Biochemist: The target is an LpdD-like chaperone-like domain-containing protein from Candidatus Hadarchaeia: MEESCLRISVGKGKHRVQLALLLAGKDIVTVISGGDHPHVGAVAVAISRPSRKNPDKLSATSSTFTLVGHKDDVVAKSASEELARELNRVVVVSAGIHLNNASEIDIQELVQNSQRAVKKAINILKKRTDLKS

The starting design is a 94-residue minibinder: GDDDEEVEISPDNTEFFEIFAEQFESAPKEDSRKQSLAAKAAAAVLMAAMRGYAKNSKLYALAKELIKEIAKRFNLSEKEVKELEKELEEIRKQ

The two are predicted to dock like this:
Amino acid sequence: MEESCLRISVGKGKHRVQLALLLAGKDIVTVISGGDHPHVGAVAVAISRPSRKNPDKLSATSSTFTLVGHKDDVVAKSASEELARELNRVVVVSAGIHLNNASEIDIQELVQNSQRAVKKAINILKKRTDLKS
Amino acid sequence: GDDDEEVEISPDNTEFFEIFAEQFESAPKEDSRKQSLAAKAAAAVLMAAMRGYAKNSKLYALAKELIKEIAKRFNLSEKEVKELEKELEEIRKQ
Repeated sequence: MEESCLRISVGKGKHRVQLALLLAGKDIVTVISGGDHPHVGAVAVAISRPSRKNPDKLSATSSTFTLVGHKDDVVAKSASEELARELNRVVVVSAGIHLNNASEIDIQELVQNSQRAVKKAINILKKRTDLKS
Repeated sequence: GDDDEEVEISPDNTEFFEIFAEQFESAPKEDSRKQSLAAKAAAAVLMAAMRGYAKNSKLYALAKELIKEIAKRFNLSEKEVKELEKELEEIRKQ
């Protein structure tokens, strides 16, 4: 994975979401795109930290920069926090999902597919991180 | 279901940068104040990626091209472009 890019696609047709993830040293840089017109809708940065309520668990602190789009700030924030917490790294996420004339159901499908892609990436990276540590 | 998932480990990091570039090729134009902020956000993503690959000449050349794409998408001035190019050069010198 040192000189490679992890790509994950979830969903079909107009509900398809693509995740591309790059290991940049100790940091993780991720792009999440979907729908019919990818764009930069939001960017989030997250770091891991010990949970104040349960110091044996990790939590995340994030900052999100919202530009445009439907729920892109929610996707970027959630993805960055989950990746940072689960992988114990600094994470940058650029999220851009756009679908013309999207219904509420379309938006829900796109958000869910983004979450599925993130969970898949975490599982893959945990296996590779375990091998390298 | 489960058969709508595809996973690929690309042997060439250029695919990450190509997917990233697609995010700002088709986006609608923003007002001028938001364009500068959006450009800084996009550049921050690019620079974060390049800190891990500063010695890779192919990716460095691609990053220089992506600075031009960011500048075109967000209507950056020549001064702003030079600042981005300087930041990328500083990353390479690490």

Where does it sit?

Structural biologist: Its first strand pairs with the target's strand around Cys5 to Ser9, while two helices cover a sheet bearing target Leu22, Val31 and Val43. Every structure and outcome here is predicted, not measured. Each mutant is compared with the parent, the best binder design so far.

Biochemist: What does Ser10Thr do?

Structural biologist: It is disfavored by the calculation. Either strand residue makes a backbone hydrogen bond with target Cys5, so the contacts leave the penalty unexplained.

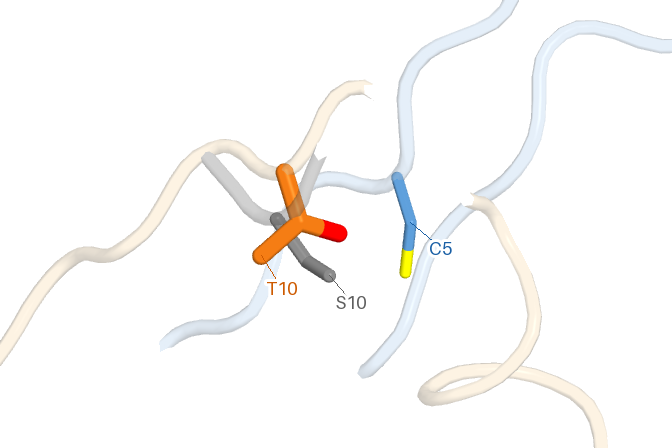
Ser10Thr beside target Cys5, with the old side chain gray, the new one orange and target residues blue. Only one of the repeated predictions is pictured each time, with dashes for its possible hydrogen bonds; the text goes by what most predictions agree on, which may be fewer bonds.

Biochemist: And Ala42Ser, in the second helix?

Structural biologist: That is expected to enhance affinity, and it becomes the parent. Alanine has no steady target contact, while serine grazes target Val40, hardly enough to explain the gain.

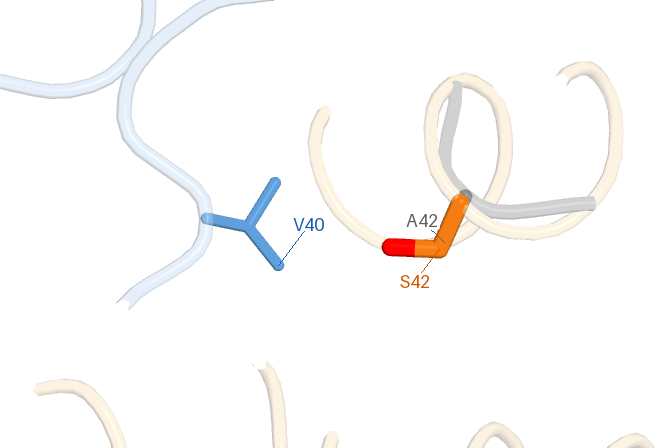
Ala42Ser beside target Val40.

Biochemist: How about Glu5Lys/Ile9Asn, in the strand?

Structural biologist: The model makes it less likely to bind. Position 5 loses salt bridges to target Arg116 and Lys120, and position 9 trades contact with target Met1 for a hydrogen bond to target Arg128. Placing lysine by a basic patch may be the cost, though neither mutation is isolated.

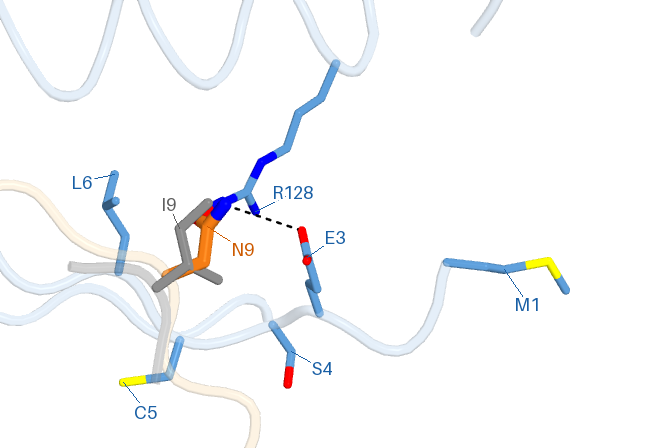
Ile9Asn with target Met1, Leu6 and Arg128.

Biochemist: Asn13Ala, in the first helix?

Structural biologist: Predicted affinity is about unchanged, so the parent stays. Alanine gives up hydrogen bonds to the backbone of target Ser4 and Cys5, suggesting these add little.

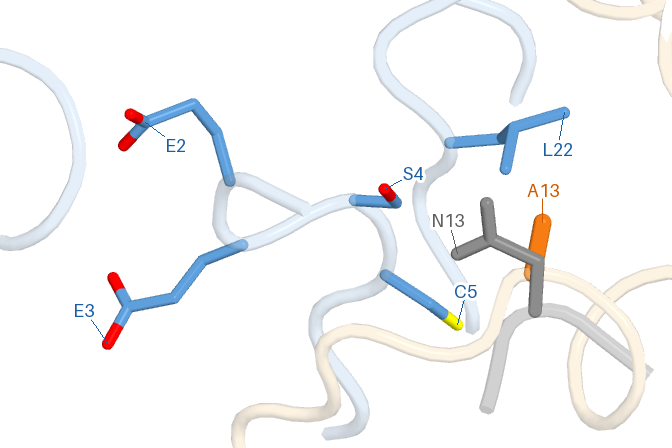
Asn13Ala with target Ser4, Cys5 and Leu22.

Biochemist: Gln23Glu, further along that helix?

Structural biologist: The calculation disfavors it. Hydrogen bonds to target Ser33 and the backbone of target Ile32 and Ser94 disappear. Glutamate has a similar shape, but probably suffers because it lacks the amide's hydrogen-bond donor.

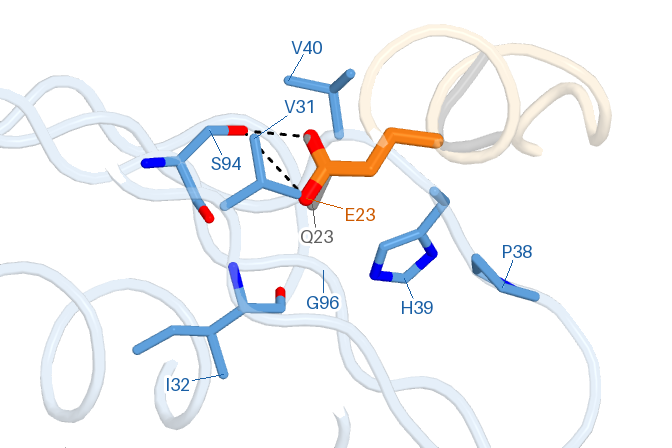
Gln23Glu with target Ile32, His39 and Ser94.

Biochemist: What about Asp4Asn/Glu6Asp/Ile9Met?

Structural biologist: It is expected to reduce affinity. Backbone pairing survives and methionine reaches target Glu3 and Leu6, but binder positions 4 and 5 both lose salt bridges to target Arg116. Lost charge pairing is a plausible cause.

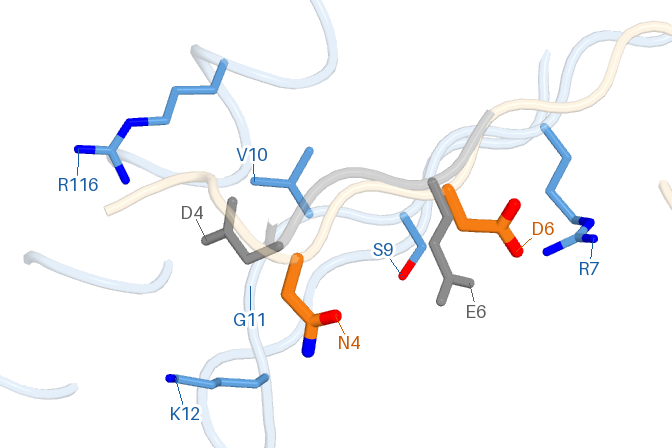
Asp4Asn/Glu6Asp with target Ser9, Gly11 and Arg116.

Biochemist: And Asp2Pro/Lys34Gln?

Structural biologist: This mutant is favored by the calculation and carried forward. Proline, in the opening loop, newly brushes target Arg116, while helical position 34 stays in light contact with target Leu67. Neither contact clearly accounts for the gain.

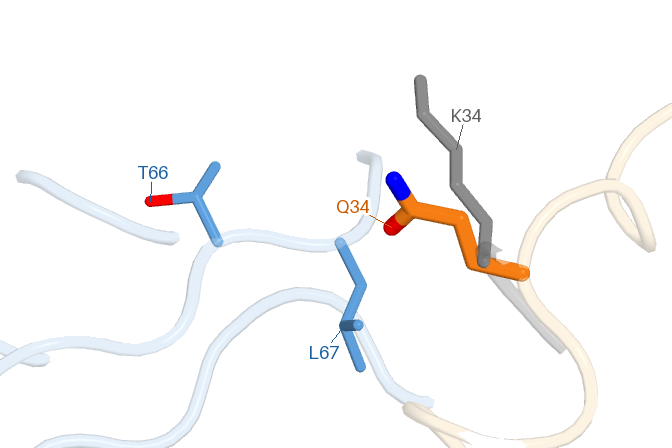
Lys34Gln with target Thr66 and Leu67.

Biochemist: What happens with Glu6Gln/Glu8Lys/Glu15Arg?

Structural biologist: It is about as likely to bind, by the model, and isn't kept. Positions 8 and 15 exchange salt bridges with target Arg7 for like charges beside it. The backbone bonds at 6 and 8 persist, and may matter more than charge here.

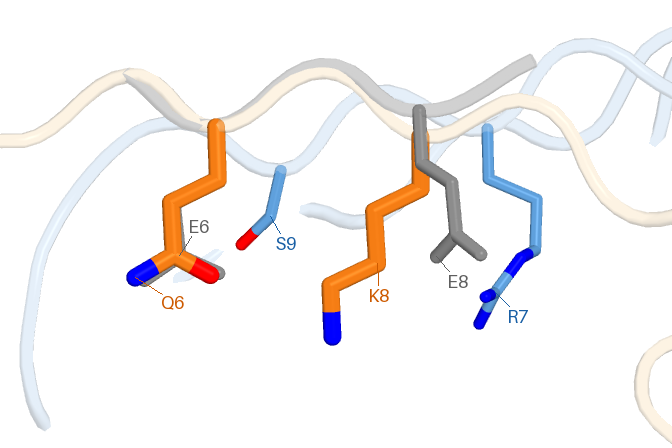
Glu6Gln/Glu8Lys with target Arg7 and Ser9.

Biochemist: And Ser10Thr on this parent?

Structural biologist: Again the calculation disfavors it, although the backbone bond to target Cys5 remains. Threonine generally suits strands, but that preference apparently doesn't decide this position.

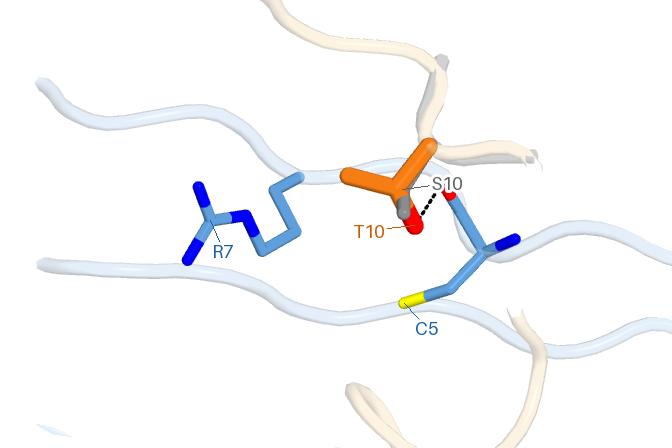
Ser10Thr with target Cys5 and Arg7.

Biochemist: Asp31Phe, in the loop between the first two helices?

Structural biologist: It is expected to reduce affinity sharply. Neither residue has a steady target contact, so the cause is unclear. A bulky hydrophobic group might disturb the loop that positions the helices.

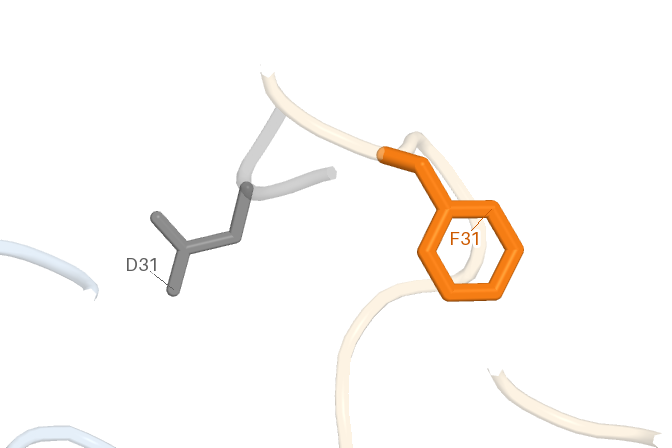
Asp31Phe, with the old binder laid onto the new pose and no target residue near enough to draw.

Biochemist: Pro11Lys, just after the strand?

Structural biologist: The calculation is indifferent, and proline stays. Both residues only skim target Glu3 and Ser4, and lysine gains no salt bridge.

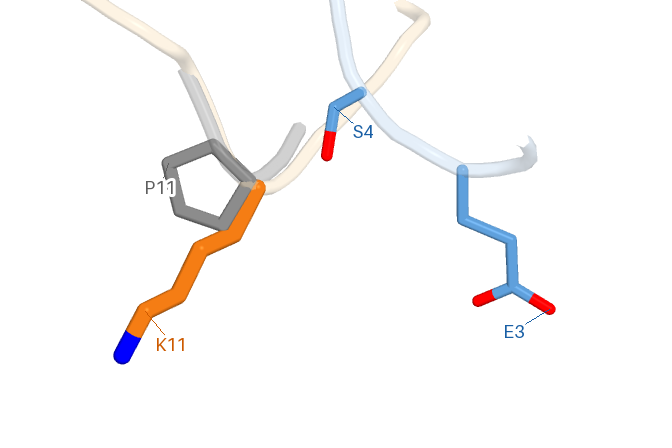
Pro11Lys with target Glu3 and Ser4.

Biochemist: How does Phe17Tyr/Glu22Arg fare, in the first helix?

Structural biologist: It is less likely to bind, by the model. Either ring rests against target Leu22, while position 22 leaves target Pro38 to hydrogen-bond with target Gln18. Neighboring binder Gln23 loses bonds to the backbone of target Val40 and Ser94, which may explain the decline.

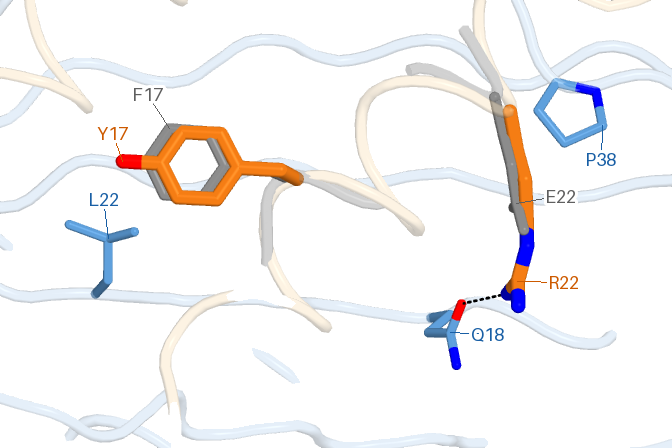
Phe17Tyr/Glu22Arg with target Gln18, Leu22 and Pro38.

Biochemist: And Ala27Thr/Ala38Gly/Glu90Lys?

Structural biologist: The calculation favors it, making it the new parent. Unlike alanine, threonine in the loop lies against target Val40 and hydrogen-bonds to its backbone, a natural fit for a methyl and a hydroxyl. Position 38 still grazes target Leu67, and position 90 has no steady contact. Threonine offers the visible explanation, but the three share the credit.

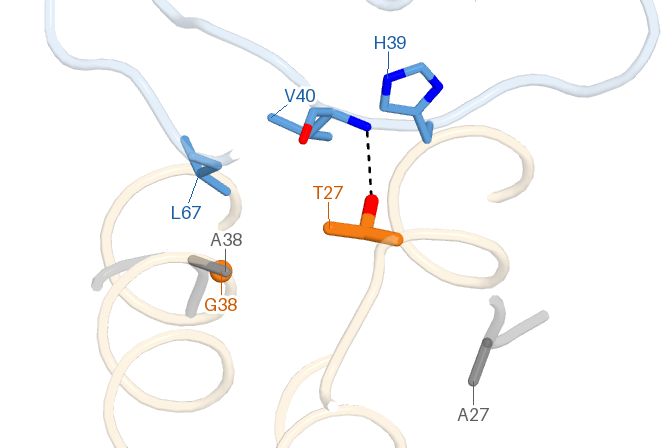
Ala27Thr/Ala38Gly with target His39, Val40 and Leu67, the old binder laid onto the new pose.

Biochemist: Glu15Val?

Structural biologist: Expected affinity hardly moves, so glutamate stays. Valine replaces the salt bridge to target Arg7 with simple packing, another sign that this charge pair is dispensable.

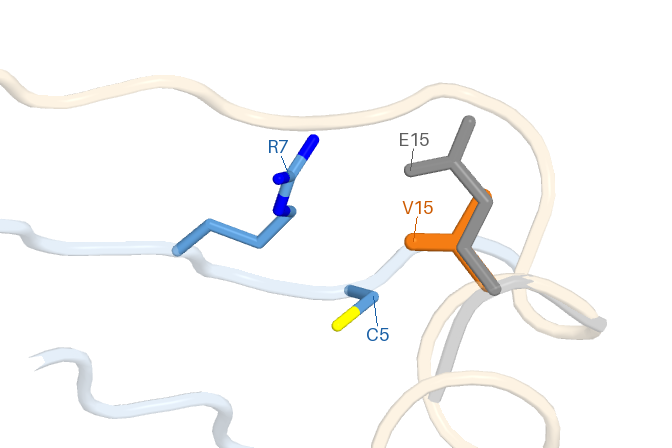
Glu15Val with target Cys5 and Arg7.

Biochemist: What about Gln23Ser/Val45Tyr?

Structural biologist: It is strongly disfavored by the calculation, which cannot place the binder reliably. In the parent, Gln23 hydrogen-bonds with target Ile32, Ser33, His39 and Ser94, and Val45 meets target Val43. Serine may be too short, tyrosine too bulky, or both.

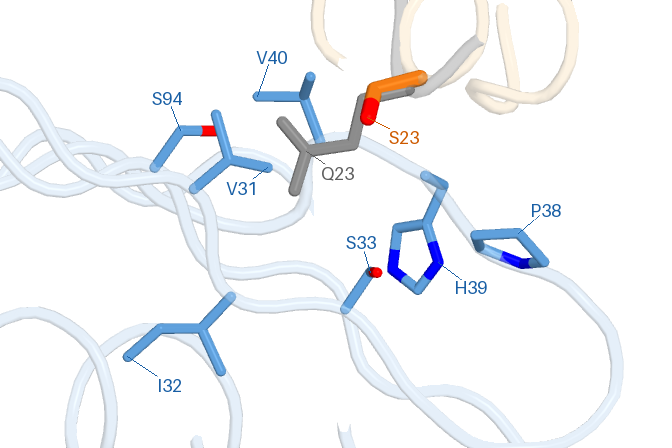
Gln23Ser with target Ile32, Ser33, His39 and Ser94.

Biochemist: And Glu5Trp/Phe20Ser?

Structural biologist: By the model, binding is far less likely, with no trustworthy arrangement of the complex. The mutations remove both the acid paired with target Arg116 and Lys120 and the ring covering target Val31. Either loss could be responsible.

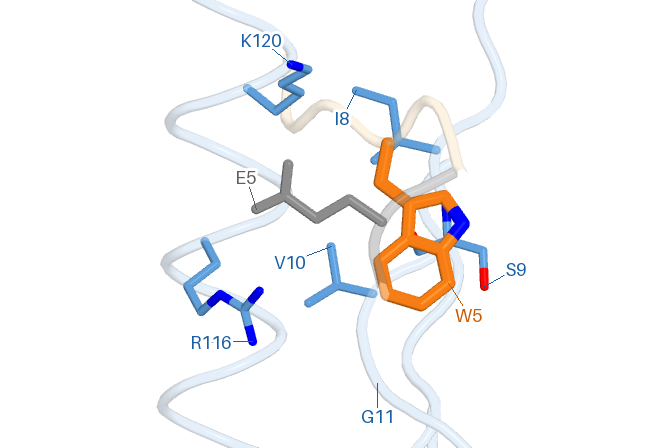
Glu5Trp with target Arg116 and Lys120, the mutant laid onto the parent's pose.

Biochemist: Ala48Gln, in the second helix?

Structural biologist: The prediction is essentially level, and alanine stays. Glutamine turns light contacts into packing against target Val29 and Val92, and hydrogen-bonds to target Asp27. Added contacts need not improve a design.

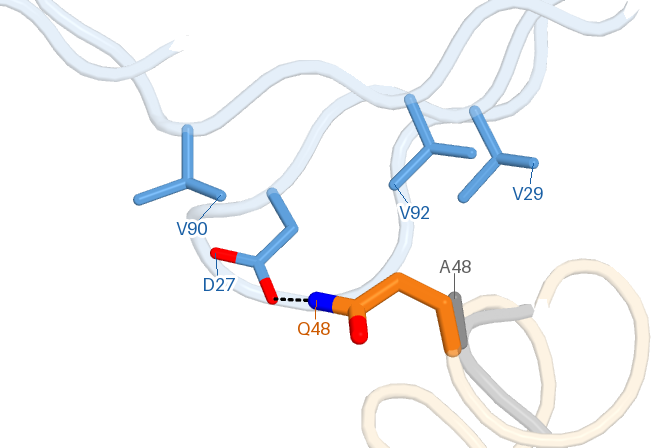
Ala48Gln with target Asp27, Val29 and Val92.

Biochemist: How about Thr27Ala/Gln34Lys/Tyr53Asn?

Structural biologist: That is expected to reduce affinity. Lysine contacts target Leu67, but position 27 lets go of target Val40. Position 53 loses close packing against target Leu22, Leu23 and Ala24, plus hydrogen bonds to the backbone of target Glu2 and Leu23. Asparagine probably lacks tyrosine's reach, though the two reversions could also contribute.

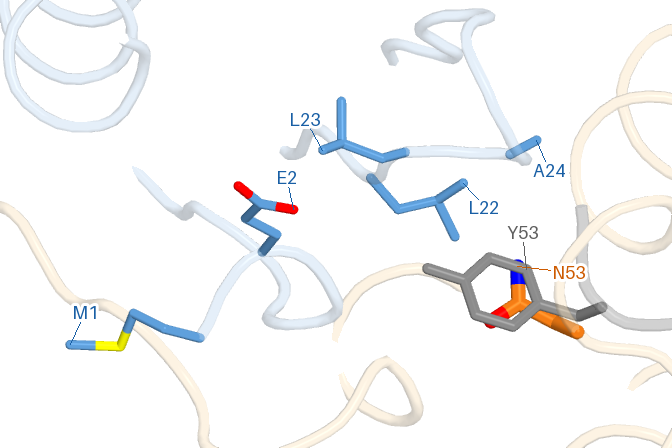
Tyr53Asn with target Glu2, Leu22, Leu23 and Ala24.

Biochemist: And Val7Ala/Asp12Asn?

Structural biologist: The calculation has no real preference, so the parent stands. Alanine loosens the strand's contact with target Ile8, Lys120 and Ile124, while loop position 12 still skims target Glu3 to Cys5. Valine's bulk seems optional.

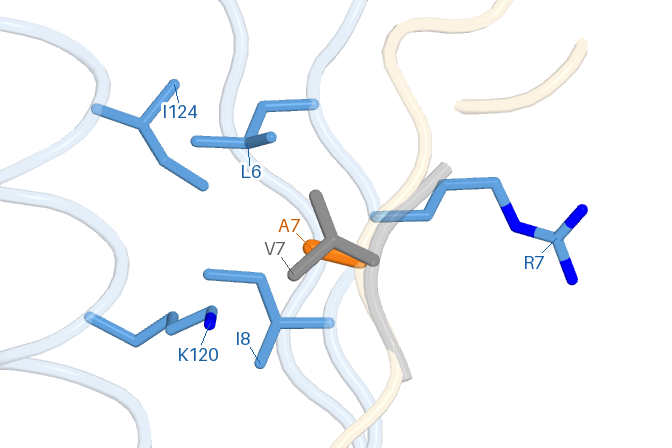
Val7Ala with target Ile8, Lys120 and Ile124.

Biochemist: Which design comes out best overall?

Structural biologist: The one carrying Asp2Pro/Ala27Thr/Lys34Gln/Ala38Gly/Ala42Ser/Glu90Lys. The calculation strongly favors it over the start and predicts its interface confidently: GPDDEEVEISPDNTEFFEIFAEQFESTPKEDSRQQSLGAKASAAVLMAAMRGYAKNSKLYALAKELIKEIAKRFNLSEKEVKELEKELEKIRKQ

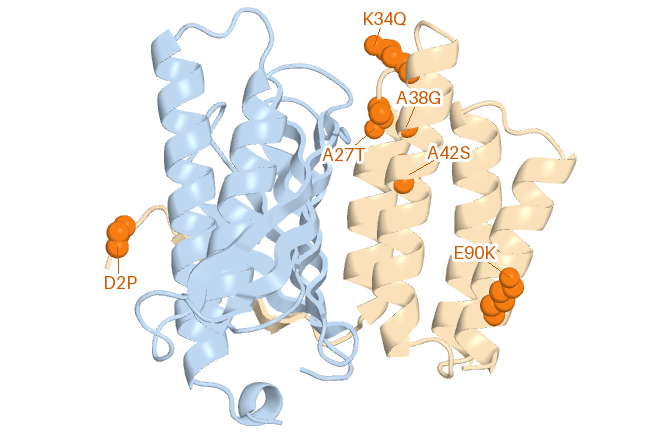
The final complex, with the target pale blue, the binder pale orange and side chains that differ from the start as orange spheres.

Biochemist: So what does this target want from a binder?

Structural biologist: The predictions favor a strand paired with the target's backbone, with acids at binder positions 4 and 5 facing the basic patch of target Arg116 and Lys120. Salt bridges to target Arg7 appear optional.

Over the sheet, the favored binder places hydrophobic Phe16, Phe17, Ile19, Phe20 and Val45, although none is varied alone. Its Gln23 supplies a long amide that both donates and accepts hydrogen bonds, and its Thr27 and Tyr53 combine packing with bonds to the target backbone. Serine is preferred to alanine at binder position 42.

In the binder, the predictions argue against glutamate at 23, threonine at 10 and especially phenylalanine at 31. With less certainty, because the mutations come in groups, they also discourage removing the acids at 4 and 5, shrinking 20, 23 or 53, and introducing arginine at 22 or tyrosine at 45.